# Tuning a minibinder against a STAS domain protein

The target is a STAS domain protein from Piscirickettsia salmonis. Its site is a largely helical surface of nonpolar side chains mixed with polar and charged ones.

Target sequence: MVMQQQCFDQAEHQAELAKSESTTGFALKGEISFKTVNGLWQQSLVLFADMSGEAGDDLQVDLAQVTLLDSAGLGLLVAWKKWAQARQLVVCYRAAPTSVKTLAVVNRVSLILAL

Starting binder, 87 residues: SLSEKEIEEIVEEAVERVEEAAKKYPPESPEFFEKLKEIIKEFMRRAREGMEEFFKKVREKLRDLPDVIEEFQLAFADVILEEAENQ

Predicted starting complex, target first:
Amino acid sequence: MVMQQQCFDQAEHQAELAKSESTTGFALKGEISFKTVNGLWQQSLVLFADMSGEAGDDLQVDLAQVTLLDSAGLGLLVAWKKWAQARQLVVCYRAAPTSVKTLAVVNRVSLILAL
Amino acid sequence: SLSEKEIEEIVEEAVERVEEAAKKYPPESPEFFEKLKEIIKEFMRRAREGMEEFFKKVREKLRDLPDVIEEFQLAFADVILEEAENQ
């Protein structure tokens, strides 16, 4: 089906934030970088707003499918922690690839992110 | 895009300004944080697509100042998200 190929090209295959079917949380996928964090932030404003009706719950964000994350990507993870704290929610990151954990260490945000 | 030499020059200038600010303000102070954001905004324009390389090199030169590195990453996050909100 040519339509599926066209969607992939237009979607760039760069990044996605999606509600997880296997958990009560979300999954972050793809390249989380300078190119994608703005779009991911906008997606999260919609997706996390649906969770706000369950205040006091943890937001689970699975990182297993992150293929690349740079310093802007770390910035996004920090910003979600701050956003949640202001709303009395807790964001928990799970299954971070080794590369993400290493970058958090070198940027001194491992404790903040609880990776 | 910038050459490696041009990135190094921008990095050295940025590190010097960060170190000057660190002499005036404690690393966790709001004043230092706002100064870092000002520095980052200026150098984001100058580094363009080289921003990740820029930040890697700045982090390396500040390796003996871990509290500054943390604040730099936090300030960087704020600047990026502020630009996203201005879309």

Binder helix 3 meets target F34, D70, S71 and N107, while helix 4 stretches from target R108 past A72 and G75 to W41. All structures and binding outcomes here are predictions from modeling, not measurements. Each trial is compared with the parent sequence, the best design so far.

## Trial 1

Binder E70 rests against target R108. What does E70K do?

Prediction: The mutation is predicted to be helpful and enters the parent sequence. K70 still touches R108, now pairing like charges, so the contacts do not explain the gain.

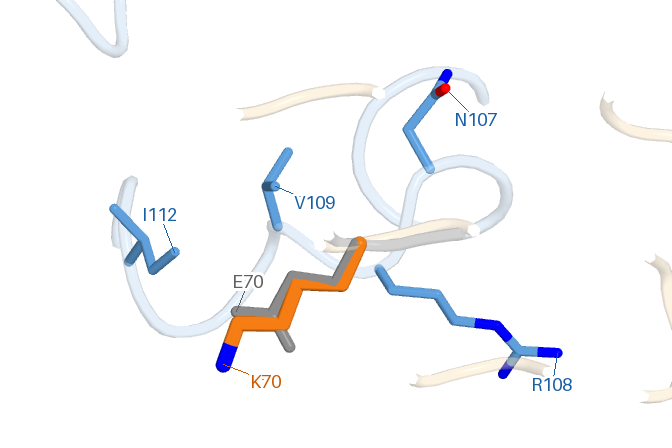
E70K near target R108, with the old side chain gray, the new one orange and target residues blue. Here and below, any dashes link polar atoms that lie close in one sampled model; the discussion ignores those that don't recur across predictions.

## Trial 2

Binder L74 touches target V78 and I112. Binder A84 touches target N38 and W41, and its backbone hydrogen-bonds to Q42. How do L74V and A84S fare together?

Prediction: The pair is predicted to be harmful. V74 loses I112 and S84 loses N38. Reduced packing may be the cause, but neither mutation can be singled out.

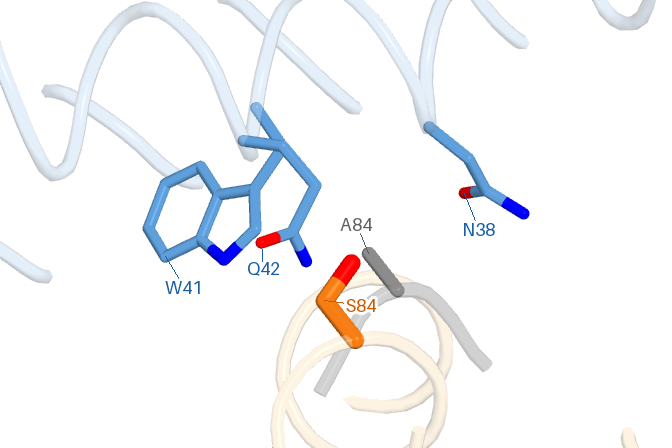
A84S beside target N38, W41 and Q42.

## Trial 3

Binder I80 sits against target A72. What follows from I80L?

Prediction: It is predicted to be very harmful. L80 leaves A72 and only grazes target N38. With these neighbors, leucine's different branching apparently fits poorly.

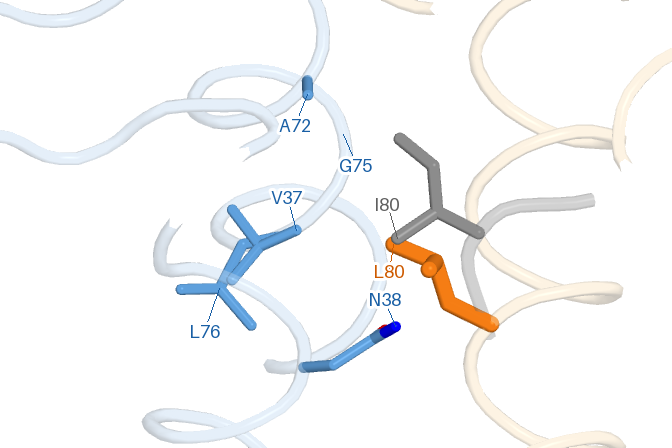
I80L among target V37, N38 and A72.

## Trial 4

Binder M44, in helix 2, contacts target F34, and binder R59 contacts target V106 and N107. What about M44F with R59M?

Prediction: Together they are predicted to be very harmful, and the binder cannot be placed reliably. The added ring or the lost polar group could be responsible.

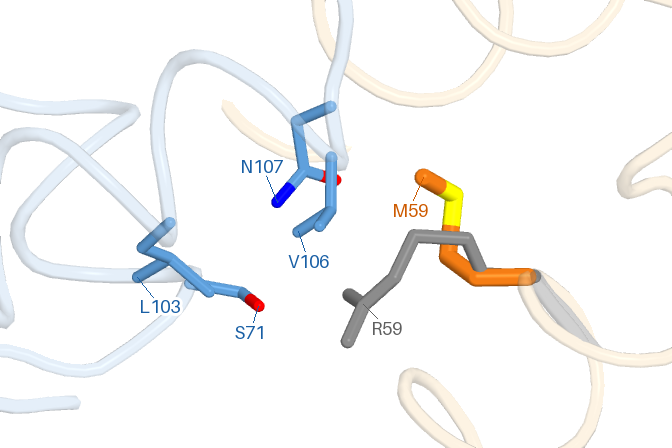
R59M, overlaid on the parent's pose, near target V106 and N107.

## Trial 5

Binder F76 lies against target S71 and A72. How does F76W fare?

Prediction: Tryptophan is predicted to be very harmful. It touches target F34 and A72, while binder I80 loses A72, suggesting that the larger ring disturbs neighboring packing.

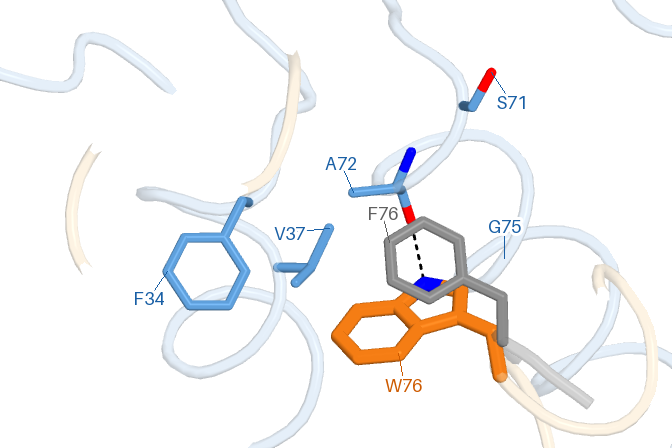
F76W beside target F34, S71 and A72.

## Trial 6

Binder P66, in helix 4, touches target R108. What does P66E do?

Prediction: This mutation is predicted to be harmful, although E66 keeps the contact and adds a salt bridge to R108. Proline's rigidity may be worth more than the charge pair.

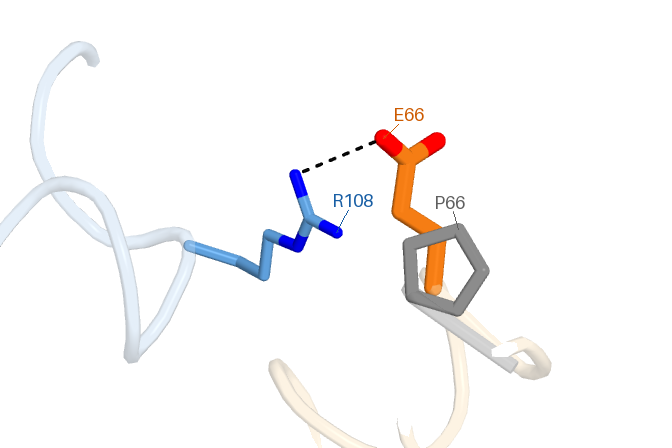
P66E next to target R108.

## Trial 7

Binder E52 presses against target D70, another negative side chain. What is the effect of E52H?

Prediction: Histidine is predicted to be very harmful. It still touches D70, but may replace glutamate poorly as a hydrogen-bond partner for target S71, a role seen in the starting complex.

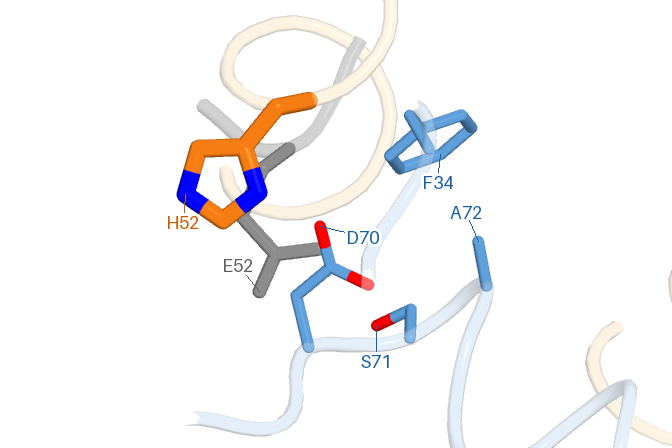
E52H near target D70 and S71.

## Trial 8

Binder I80 contacts target A72, and binder L81 contacts target W41. What happens when I80L accompanies L81E?

Prediction: The combination is predicted to be helpful, and both mutations join the parent sequence. L80 holds A72, while E81 touches W41 and target A79. Since I80L alone fares badly, L81E appears to compensate, perhaps by reseating the helix. L81E by itself is untested.

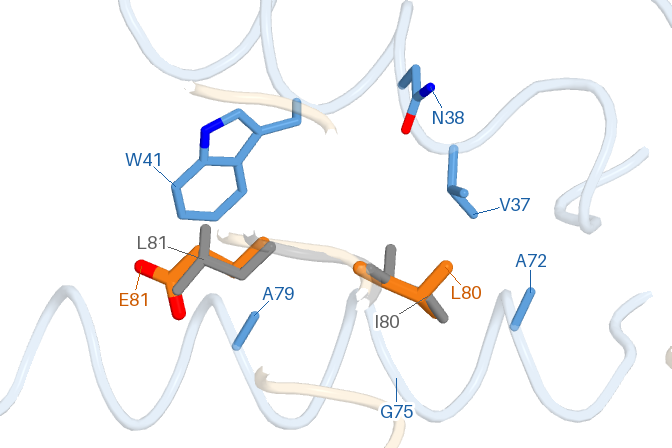
I80L and L81E with target W41, A72 and A79.

## Trial 9

Binder F33, in helix 2, has no consistent target contact. Does F33L matter?

Prediction: It is predicted to be harmless but brings no gain, so the parent keeps F33. Leucine also stays off the target, which probably explains the tolerance.

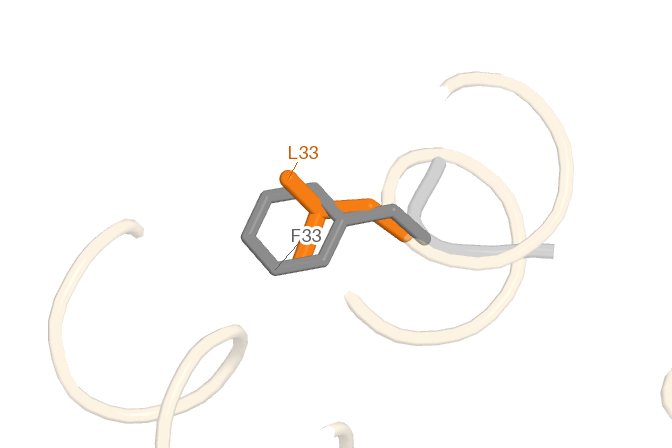
F33L, with no target residue close enough to show.

## Trial 10

Binder F76 contacts target F34, S71 and A72. What does F76T do?

Prediction: Threonine is predicted to be very harmful, leaving no dependable model of the complex. Taken with F76W, this suggests a space suited to phenylalanine's size.

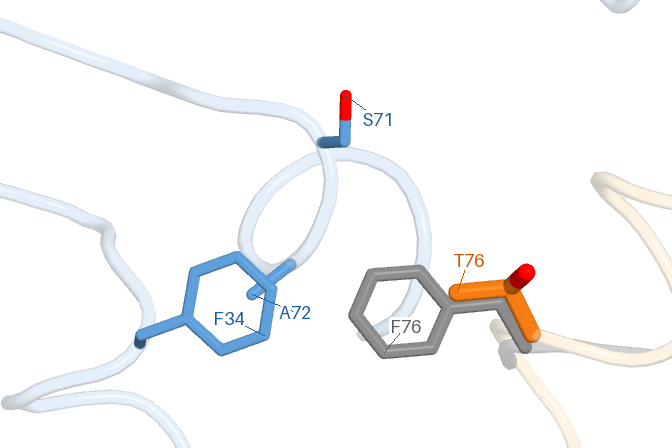
F76T, overlaid on the parent's pose, by target F34, S71 and A72.

## Trial 11

Binder E81 lies against target W41 and A79. How does E81K fare?

Prediction: Reversing the charge is predicted to be very harmful. K81 makes no lasting target contact, possibly because target K82 repels it.

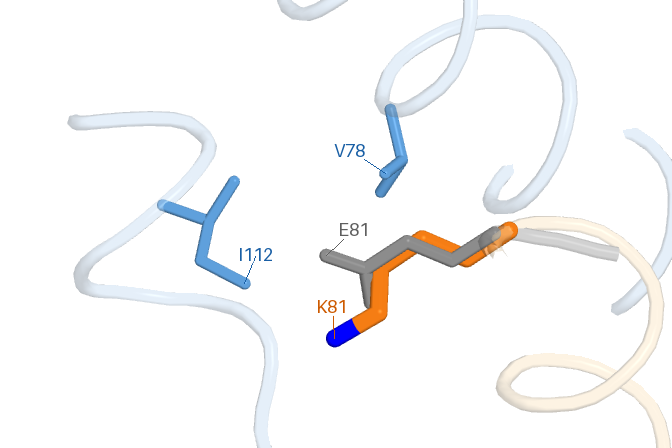
E81K, with the old binder overlaid on the new pose, near target V78 and I112.

## Trial 12

Binder E52 touches target D70 and hydrogen-bonds to the backbone and side chain of target S71. What follows from E52L?

Prediction: The change is predicted to be very harmful. L52 keeps D70 but loses both hydrogen bonds, and binder A84 loses target N38. Those bonds seem to outweigh any repulsion from D70.

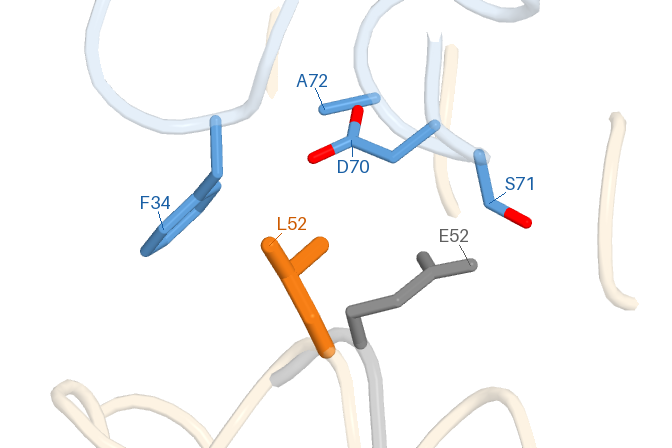
E52L beside target D70 and S71.

## Trial 13

Binder L74 nestles against target V78 and I112. What about L74F?

Prediction: Phenylalanine is predicted to be very harmful, and no reliable binding arrangement emerges. Its rigid ring may be too bulky for this patch.

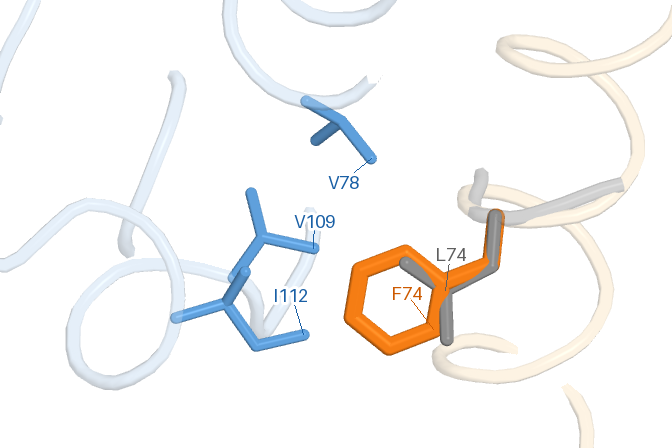
L74F, overlaid on the parent's pose, near target V78, V109 and I112.

## Trial 14

Binder I69, in helix 4, touches target N107 and R108. What does I69P do?

Prediction: It is predicted to be very harmful. P69 only brushes N107, and binder R59 shifts its hydrogen bond from N107 to target S71. Binder P66 and L74 lose target R108 and V78 respectively, though binder A77 gains target A79. Proline, lacking a backbone NH, probably distorts the helix.

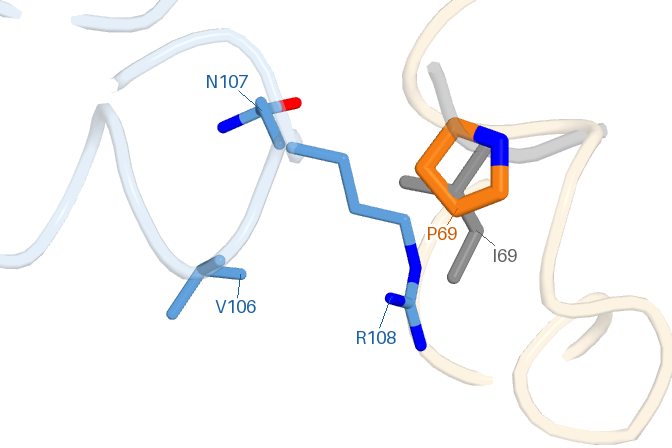
I69P by target V106, N107 and R108.

## Trial 15

In binder helix 3, M51 touches target F34 and F55 touches target S71. How do M51V and F55L fare together?

Prediction: The two are predicted to be harmful. Both new side chains touch F34, and binder E52 settles against S71. Binder Q73 loses its hydrogen bond to the S71 backbone, and binder L74 loses target V78. Either smaller residue might shift the interface.

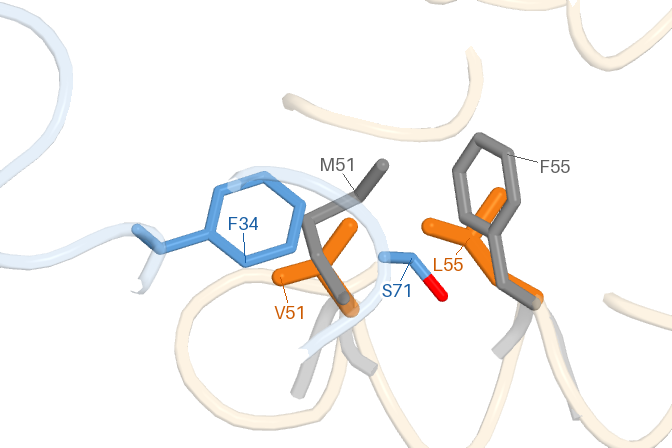
M51V and F55L with target F34 and S71.

## Trial 16

Binder Q87, at the chain's end, grazes target N38. Does Q87S matter?

Prediction: Serine is predicted to be harmless, with no advantage, so Q87 stays. S87 merely brushes target Q42, suggesting that this position contributes little.

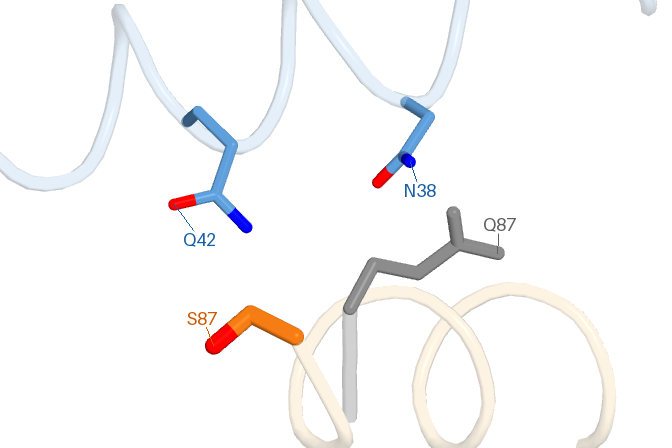
Q87S near target N38 and Q42.

## Trial 17

Binder F54, in helix 3, has no consistent target contact. What is the effect of F54L?

Prediction: The mutation is predicted to be helpful and joins the parent sequence. L54 also stays off the target. Binder Q73 gains a hydrogen bond to target N107, and binder A77 reaches target A79. Binder R59 and Q73 stop packing against N107, as does binder F76 against target S71. The benefit is probably indirect, through repacking within the binder.

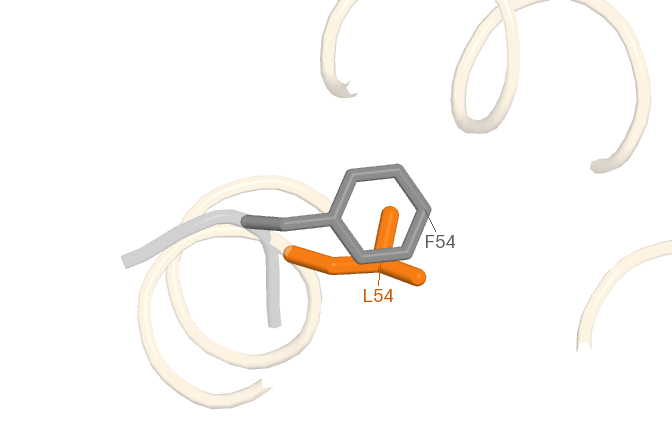
F54L, with no target residue close enough to show.

## Trial 18

Binder D67 makes no lasting target contact, while binder K70 touches target R108. What happens with D67E and K70Q?

Prediction: This pair is predicted to be very harmful. E67 stays off the target and Q70 keeps R108, but binder Q73 loses its hydrogen bond to target N107. That loss may matter, though either mutation could cause it.

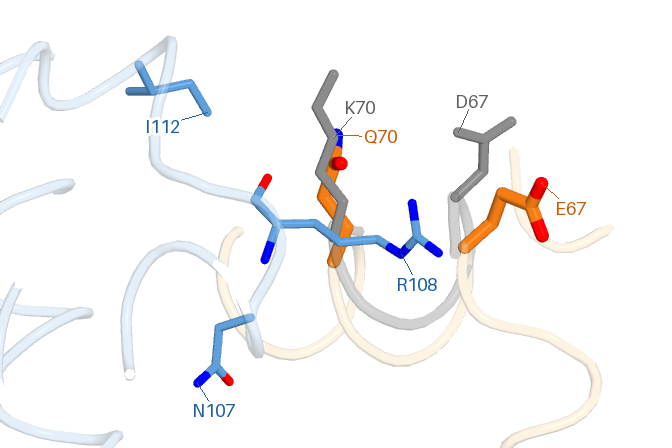
D67E and K70Q with target N107, R108 and I112.

## What this target wants

The best design comes from trial 17 and carries F54L, E70K, I80L and L81E. It is predicted to bind far better than the starting binder, with a confidently modeled interface.

Final sequence: SLSEKEIEEIVEEAVERVEEAAKKYPPESPEFFEKLKEIIKEFMRRAREGMEELFKKVREKLRDLPDVIKEFQLAFADVLEEEAENQ

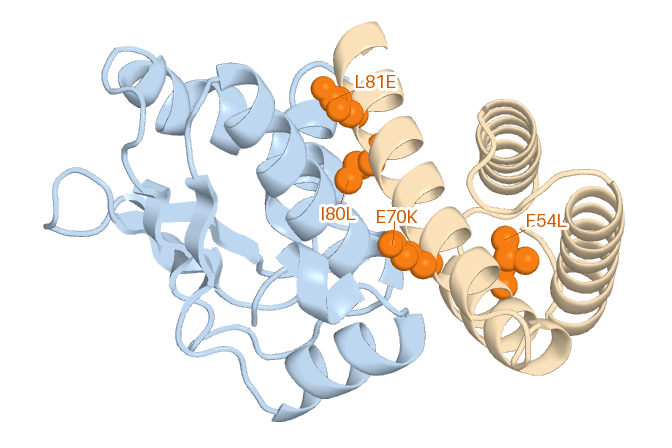
The final complex, with the target pale blue, the binder pale orange and side chains changed from the start as orange spheres.

The predictions favor closely fitted nonpolar side chains along binder helix 4: leucine at 74 against target V78 and I112, phenylalanine at 76 against target A72 and G75, and alanine at 77, which is never varied here. Leucine at 80, finally lying against target V37 and L76, is favored when paired with glutamate at 81 beside target W41.

Polar contacts surround this core in the model. Binder E52 and Q73 hydrogen-bond to target S71, binder R59 and Q73 hydrogen-bond to target N107, and binder D78 forms a salt bridge with target K82. Of these, only E52 is tested alone. Lysine at binder position 70 and leucine at 54 are also favored, for less clear reasons.

The predictions argue against resizing binder F76, replacing E52, or introducing phenylalanine at 74, proline at 69 or lysine at 81. They also discourage designing by charge pairing alone, since like charges sit near target D70 and R108 in the best design.